Changing an antibody Fv against an Acinetobacter baumannii oxidoreductase

The surface covered by this antibody Fv lay on an SDR family NAD(P)-dependent oxidoreductase from Acinetobacter baumannii. It comprised a short strand, the adjoining loops and parts of the flanking helices, mixing charged and hydrophobic side chains.

Target sequence: MKKITKQNILITGASSGVGKMLVKELKSVFNIVTISRRVENIIKDNPEVMAYSCDVSNKVELLETLDLINRKVGHCSYIINCAGVLDAGLSSFTNI

Starting design: VH: EVKLVESGGGLVQPGGSLSLSCAASGFTFSDYAMTWVRQPPGKALEWLALIYSKSKGYTTEYSASVKGRFTISRDNSQSILYLQMNALRAEDSATYYCTRGRYSPPFLHYWGQGTTLTVSS VL: DIQMTQSPASLSVSVGETVTITCRATKNVNFDVAWYQQKQGRSPQLLVYAADFLKDGVPSRFSGSGSGTQFSLRINSLQSEDFGNYYCQHSYLGPFTFGGGTKLEIK

Predicted complex (target, then binder):
């Protein structure tokens, strides 16, 4: 029997609303990486989650943050964009 | 190429005030968080203050050692970072470095050559 | 606030030796740790970022490792130009504190 390794999921907009709820509900099943403008409450409430401070509307900041995530975490099987912005940088990350 | 040049250091009496500046070039200044770091003579580096990029509303963070006495600010039209220092104490004597990171969070990829503040009566 | 405890405070070694400097964070900082080298009279320079990524132009005898709360900088086959001060720093959640430093001296 082969042990199942948790898959990686990237959640943007994780500090409030649906994104916050998804982090809470999914952290037992997935290795969660988050991107949001503010991370303090995410870290406080979810110390096991990998949280990055980044505004997804800033292309330079987003691409640099995604590059760091990719290098340290590797492939994310799922991306949930709760930031409310259609984002070309997230599309590029998923199309690899 | 990224260049950071600090200026404004000097000799100040205890209780005095001084403003440091850092001229930045070689990058789109408003896209990056900027950080002040200091080093007292013969001692360790001390992180002091950060001002975030435009995308984070230029919000600020301070170390406990300077909060309430120091104010970090930026002039994005001239690409200048500032540190206003009030109520200076002898322990504020140090070389002050202007820094910029490449990533968010900011690893400090770029450092100026520093400007020296001496607080003495 | 997250504190970084760096050890040893100083180290006296010969050229050609291998050294390891360690840094402990009081809370999880993931891999958001950098290492800096500072030679006497000079500004600090970044060596390693994100725990184990070498900045371009840094010799391959330098390597970083660690995650969570435990981090190390390893210098293989020390060269005469490697003597100086070394600092770790976390960049996880502000304040972004430095370690106390390690002075690396010629024996």
């Amino acid at each position: 029997m082969k042990k199942i390794t948790k898959q990686n999921i990237l959640i943007t907009g994780a500090s409030s609303g649906v994104g916050k709820m998804l982090v809470k509900e999914l952290k037992s099943v997935f290795n969660i990486v988050t991107i949001s403008r503010r991370v303090e409450n995410i870290i406080k409430d979810n110390p096991e989650v990998m949280a990055y401070s980044c505004d997804v509307s800033n292309k330079v900041e987003l691409l640099e943050t995604l590059d760091l995530i990719n290098r340290k975490v590797g492939h994310c099987s799922y991306i949930i964009n709760c930031a409310g912005v259609l984002d070309a940088g997230l599309s590029s990350f998923t199309n690899i | 190429e990224v260049k950071l040049v600090e200026s404004g250091g000097g000799l100040v009496q205890p209780g005095g005030s001084l403003s440091l500046s850092c001229a930045a070039s070689g990058f789109t200044f408003s896209d990056y968080a900027m950080t002040w770091v200091r080093q007292p003579p013969g001692k360790a580096l001390e992180w002091l203050a950060l001002i975030y990029s435009k995308s984070k509303g230029y919000t600020t963070e301070y170390s406990a050692s300077v909060k309430g006495r120091f104010t970090i600010s930026r002039d994005n039209s001239q690409s200048i970072l500032y540190l206003q220092m009030n109520a200076l104490r002898a322990e504020d004597s140090a070389t002050y470095y202007c820094t910029r990171g490449r990533y968010s969070p900011p690893f400090l990829h770029y450092w100026g050559q520093g400007t020296t503040l001496t607080v003495s009566s | 606030d997250i504190q970084m405890t760096q050890s040893p405070a100083s180290l006296s070694v010969s050229v050609g030796e291998t050294v390891t400097i360690t840094c402990r964070a009081t809370k999880n900082v993931n891999f958001d740790v950098a290492w800096y080298q500072q030679k006497q009279g000079r500004s600090p320079q970044l060596l390693v970022y994100a725990a184990d990524f070498l900045k371009d132009g840094v010799p391959s005898r330098f390597s970083g490792s660690g995650s969570g709360t435990q981090f190390s900088l390893r210098i293989n086959s020390l060269q005469s130009e490697d003597f100086g001060n070394y600092y770790c720093q976390h960049s996880y959640l502000g304040p972004f504190t430095f370690g106390g430093g390690t002075k690396l001296e010629i024996k």

All structures and outcomes here came from computational prediction, and none was confirmed by experiment. Residues were numbered sequentially along each chain, without an antibody numbering scheme. Each trial was built on and compared with the best design so far, called the reference.

The first trial made the change heavy-chain S55->D in CDR-H2. The starting design had no reliable placement on the target, so the serine had no assignable contacts. The variant ranked lower. It too lacked a settled pose, leaving no structural explanation.

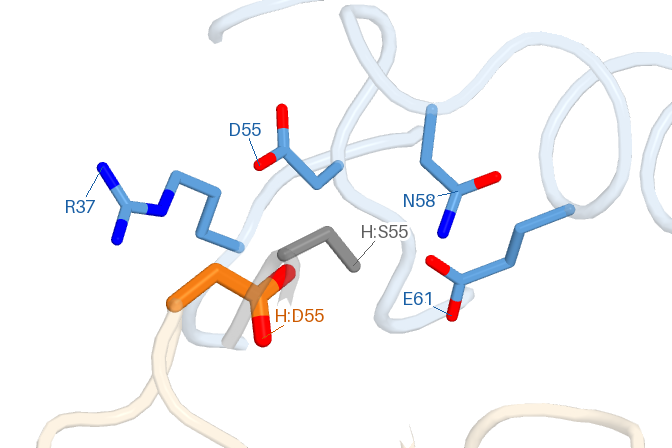
Heavy-chain S55->D near target R37, D55, N58 and E61, with the old side chain gray, the new one orange and target residues blue. Dashes in these pictures mark polar contacts in a single prediction; some don't hold up in repeat predictions, and the text doesn't count them.

The second trial combined heavy-chain K56->M and Y103->F, in CDR-H2 and CDR-H3, where neither old residue had known partners. The ranking was essentially unchanged, and the antibody's position remained uncertain.

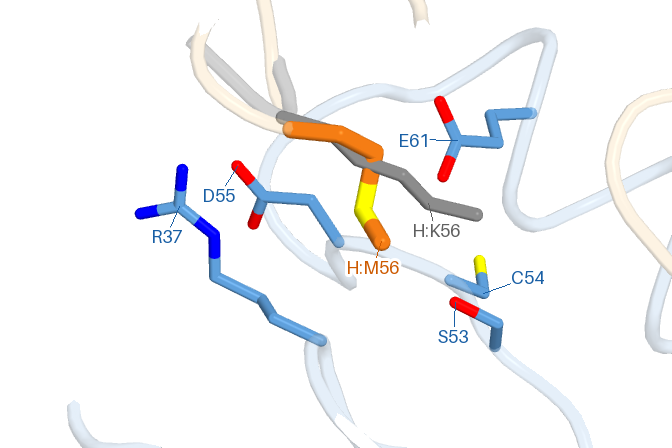
Heavy-chain K56->M near target R37, S53, C54, D55 and E61.

The third trial paired light-chain F53->L in CDR-L2 with light-chain Y92->R in CDR-L3, again without prior contacts to consult. Computed binding went up sharply, and this design became the reference. A defined pose emerged, with the leucine against target R71 and K72. The arginine rested on target I43 and hydrogen-bonded to the backbone of target P47 and V49. Its long reach and hydrogen-bond donors probably suited that loop's carbonyls, although this trial could not divide the credit between the changes.

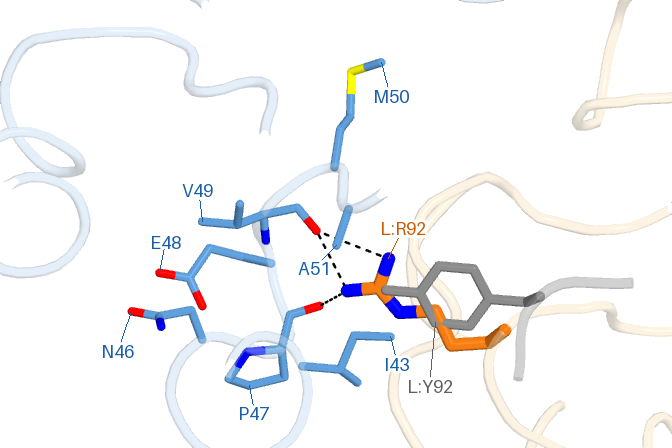
Light-chain Y92->R beside target I43, P47 and V49.

The fourth trial made heavy-chain K56->M alone. The lysine had touched target S53 and formed a salt bridge with target E61. Predicted affinity increased, and the change was kept. Methionine lay against target R37, C54 and D55, suggesting that flexible nonpolar packing was worth more here than the charge pair. In the second trial, there may have been no stable interface for it to improve.

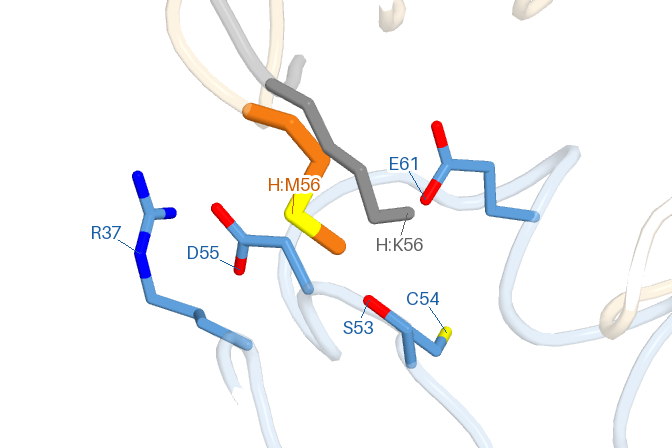
Heavy-chain K56->M among target R37, S53, C54, D55 and E61.

The fifth trial made heavy-chain Y32->E in CDR-H1, replacing a tyrosine that leaned on and hydrogen-bonded to target E64. Computed binding held about level. The glutamate found no lasting partner, so the tyrosine's contact appeared dispensable.

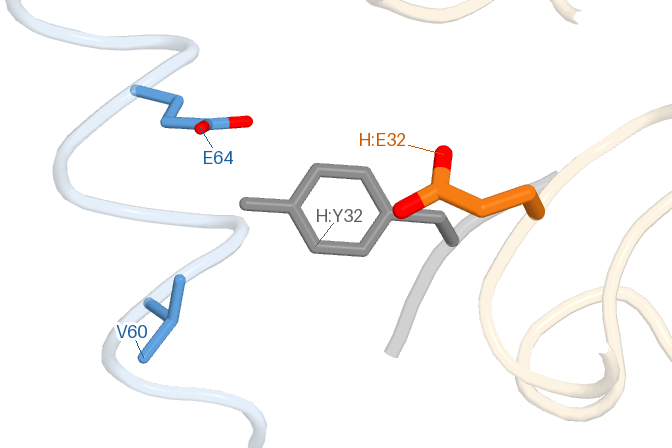
Heavy-chain Y32->E near target V60 and E64.

The sixth trial joined light-chain N30->M and R92->L. The asparagine, in CDR-L1, had hydrogen-bonded to the backbone of target E48 and V49, while the arginine held target I43 and the loop backbone. Predicted affinity decreased steeply. Methionine touched target V49 and M50, and leucine still met target I43, but neither side chain could hydrogen-bond. Losing those bonds to the loop was the likely cost.

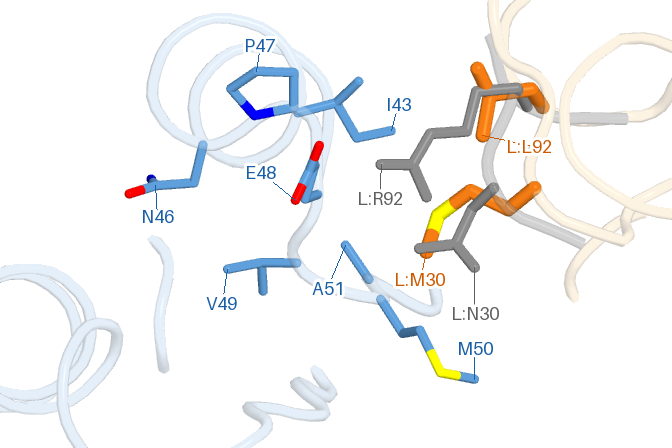
Light-chain R92->L and N30->M around target I43, P47, E48, V49 and M50.

The seventh trial made heavy-chain G101->N and Y103->F in CDR-H3. The glycine had no regular partner, and the tyrosine lay against target E64. The design ranked about the same. Asparagine stayed unengaged, while phenylalanine spread over target V60, E61 and E64. That broader packing may have been offset by hydrogen bonds lost elsewhere, to target E61 and E64.

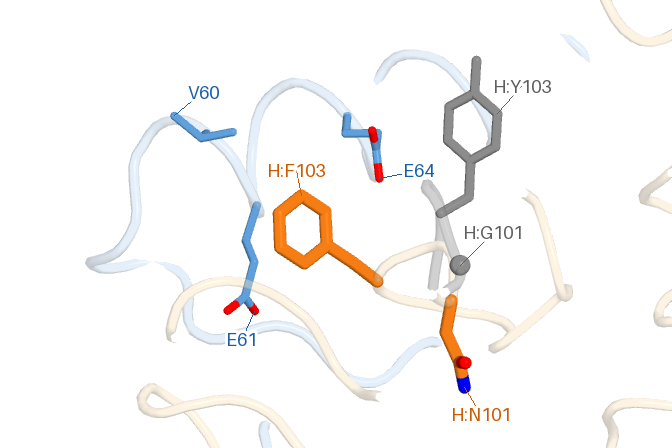
Heavy-chain Y103->F and G101->N near target V60, E61 and E64, with the old binder overlaid on the new pose.

The eighth trial combined heavy-chain L108->K, at a CDR-H3 position without persistent contact, and light-chain R92->Y, replacing the arginine bonded to the target loop. Computed binding went far down. Lysine gained a salt bridge with target E64, whereas tyrosine kept only the contact with target I43. The missing backbone bonds were again a plausible cause, though the lysine could also have contributed.

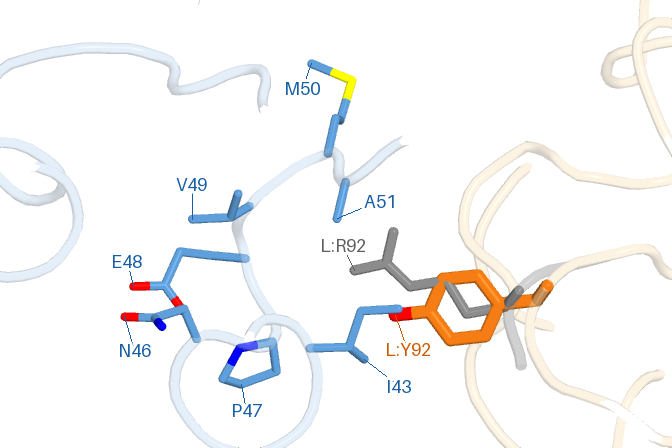
Light-chain R92->Y beside target I43, P47 and V49.

The ninth trial made light-chain S91->T in CDR-L3, where serine had no consistent contact. Predicted affinity stayed much the same. Threonine did not engage the target either, consistent with a tolerated, conservative change.

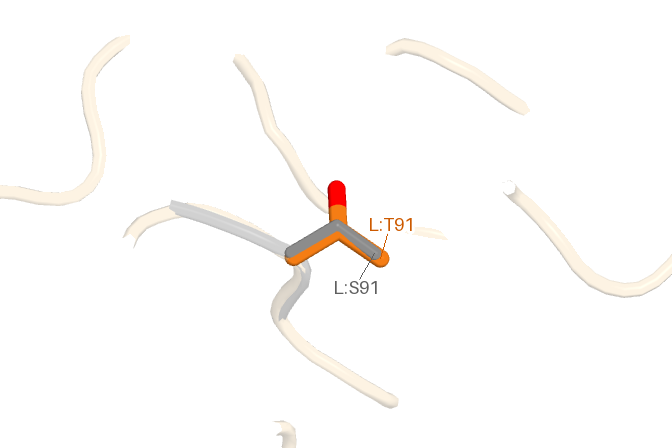
Light-chain S91->T, with no target residue near enough to draw.

The tenth trial paired heavy-chain S55->D with light-chain L53->V. The serine had touched target D55 and N58 and hydrogen-bonded to target R37 and E61, and the leucine had rested on target R71 and K72. The design ranked much lower. Aspartate exchanged the bond to target E61 for one to target N58 and put negative charge beside target D55. Repulsion was a likely cause, but the shorter valine, despite keeping its partners, could not be excluded.

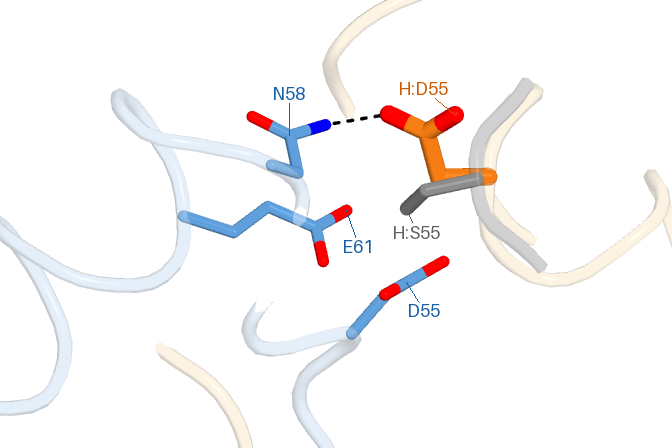
Heavy-chain S55->D beside target D55, N58 and E61.

The eleventh trial made heavy-chain Y58->E and P105->L. The CDR-H2 tyrosine had no lasting contact, and the CDR-H3 proline sat against target Y52. Computed binding was effectively unaltered. Glutamate remained unengaged and leucine met the same target tyrosine, which probably explained the tolerance.

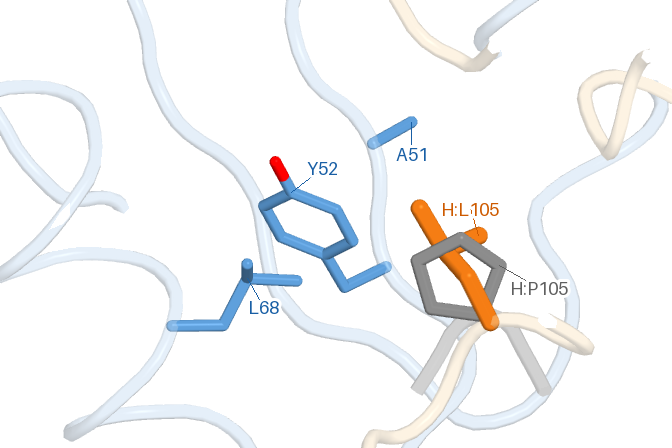
Heavy-chain P105->L near target A51, Y52 and L68.

The twelfth trial combined heavy-chain R102->S and light-chain D52->S. The CDR-H3 arginine had only grazed target E64 and D67, while the CDR-L2 aspartate formed a salt bridge with target K72. Predicted affinity decreased greatly. The heavy-chain serine held no contact, and the light-chain serine offered target K72 just a hydrogen bond. Both changes removed charges complementary to this helix, so either might have caused the drop.

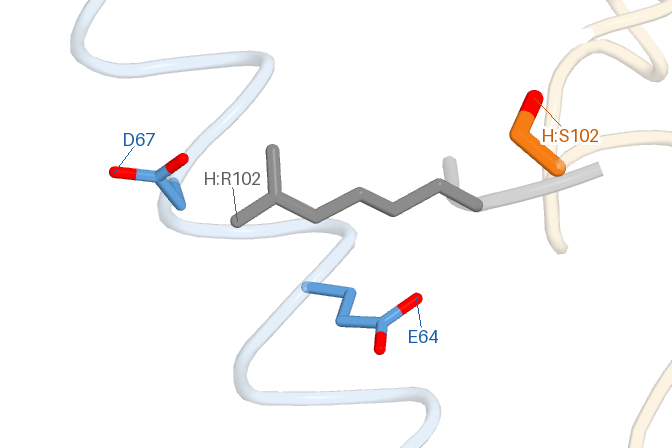
Heavy-chain R102->S near target E64 and D67.

The thirteenth trial made light-chain L53->Y, replacing the leucine against target R71 and K72. Computed binding went down sharply. Tyrosine touched the same residues, so its contacts did not explain the loss. A bulky ring may have fitted poorly, which would also accord with the phenylalanine here in the starting design.

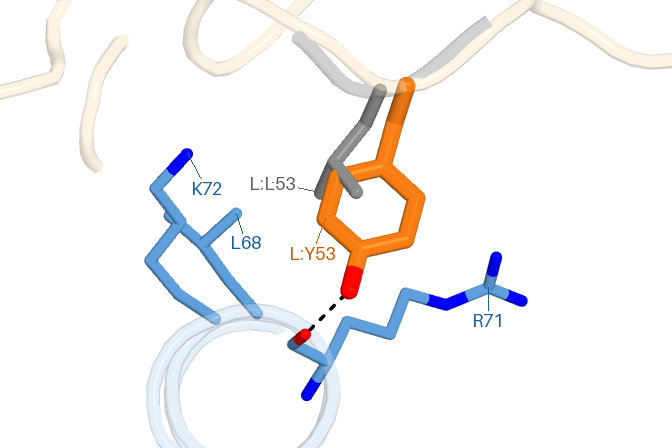
Light-chain L53->Y beside target L68, R71 and K72.

The fourteenth trial joined heavy-chain P105->L and light-chain R92->H. The proline had contacted target Y52, and the arginine target I43, P47 and V49. The variant ranked far lower. Leucine now met target L68, and histidine retained only target I43. Since this leucine had been tolerated earlier, suspicion fell on histidine, which was probably too short to reach the loop backbone.

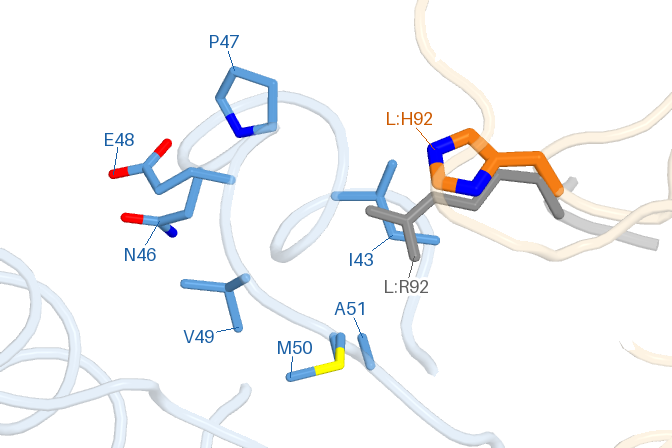
Light-chain R92->H beside target I43, P47 and V49.

The fifteenth trial paired heavy-chain G101->N and P105->L, replacing the unengaged glycine and the proline on target Y52. Predicted affinity increased, and both changes entered the reference. Asparagine still had no steady partner, and leucine stayed on target Y52. Elsewhere, light-chain F31 gained contact with target M50, while heavy-chain hydrogen bonds to target E61 and E64 disappeared. These contacts gave no clear explanation. Each change had appeared in a neutral pair, so together they may have reshaped CDR-H3.

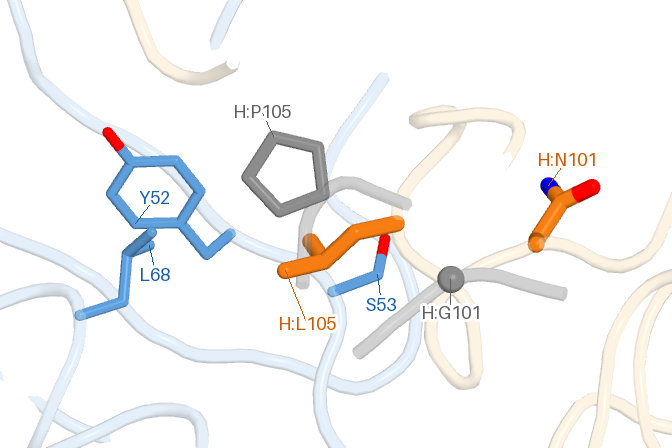
Heavy-chain P105->L and G101->N near target Y52, S53 and L68.

The sixteenth trial made light-chain N30->F and S91->T. The asparagine had hydrogen-bonded to the backbone of target E48, and the serine lacked a partner. Computed binding went up, and both were carried forward. Phenylalanine lay across target E48, V49 and M50, while threonine remained unengaged. Because threonine alone had been neutral on an earlier reference, the ring's packing was the likelier contributor, perhaps helped by new heavy-chain hydrogen bonds to target D55 and E61.

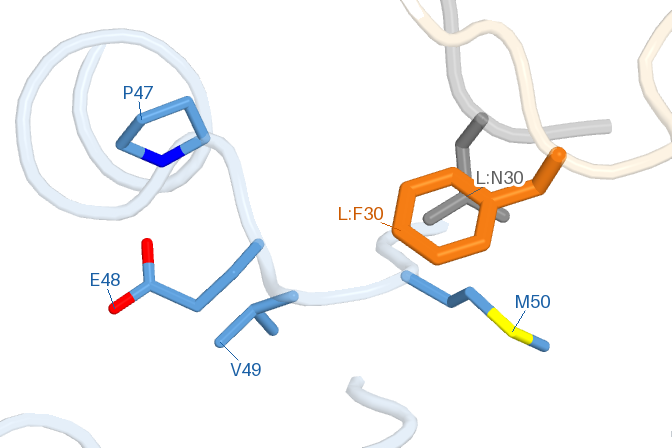
Light-chain N30->F beside target P47, E48, V49 and M50.

The seventeenth trial made heavy-chain T59->M in CDR-H2, where threonine had brushed target R38. The ranking held about steady, and the change was not kept. Methionine made fuller contact with that arginine, apparently to little benefit.

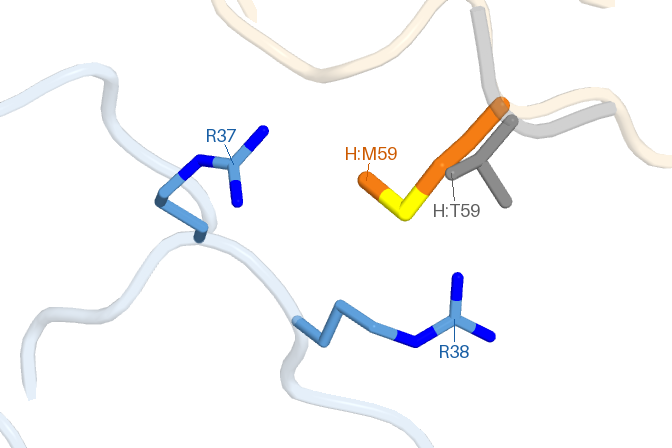
Heavy-chain T59->M near target R37 and R38.

The best design came from the sixteenth trial and carried heavy-chain K56->M, G101->N and P105->L with light-chain N30->F, F53->L, S91->T and Y92->R. It ranked far higher than the start and had a confidently predicted interface.

Final design: VH: EVKLVESGGGLVQPGGSLSLSCAASGFTFSDYAMTWVRQPPGKALEWLALIYSKSMGYTTEYSASVKGRFTISRDNSQSILYLQMNALRAEDSATYYCTRNRYSLPFLHYWGQGTTLTVSS VL: DIQMTQSPASLSVSVGETVTITCRATKNVFFDVAWYQQKQGRSPQLLVYAADLLKDGVPSRFSGSGSGTQFSLRINSLQSEDFGNYYCQHTRLGPFTFGGGTKLEIK

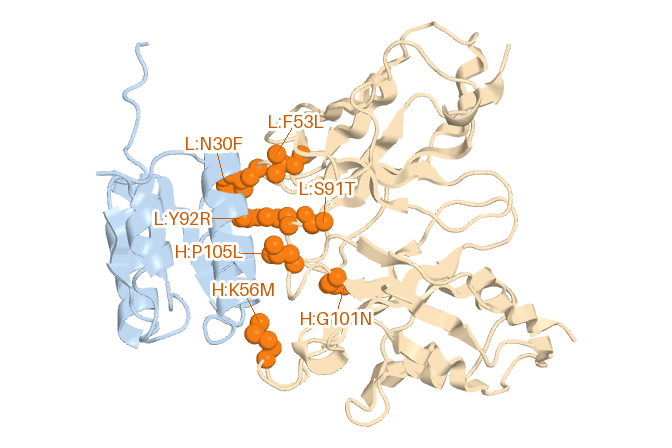
The whole final complex, with the target pale blue, the binder pale orange and side chains that differ from the start as orange spheres.

Overall, the predictions favored arginine at light-chain 92, bonded to the backbone of target P47 and V49, and leucine at light-chain 53, against target R71 and K72. Along the strand and its adjoining loops, they favored hydrophobic side chains: methionine at heavy-chain 56, probably phenylalanine at light-chain 30, and leucine at heavy-chain 105 when accompanied by heavy-chain N101. They also supported keeping complementary charges, with light-chain D52 facing target K72 and heavy-chain R102 facing target E64, and a small, neutral hydrogen-bonding residue at heavy-chain 55. The clearest thing to avoid was tyrosine at light-chain 53. On the less certain evidence of paired changes, the predictions also disfavored replacing light-chain R92, removing those complementary charges together, and placing an acidic side chain beside target D55.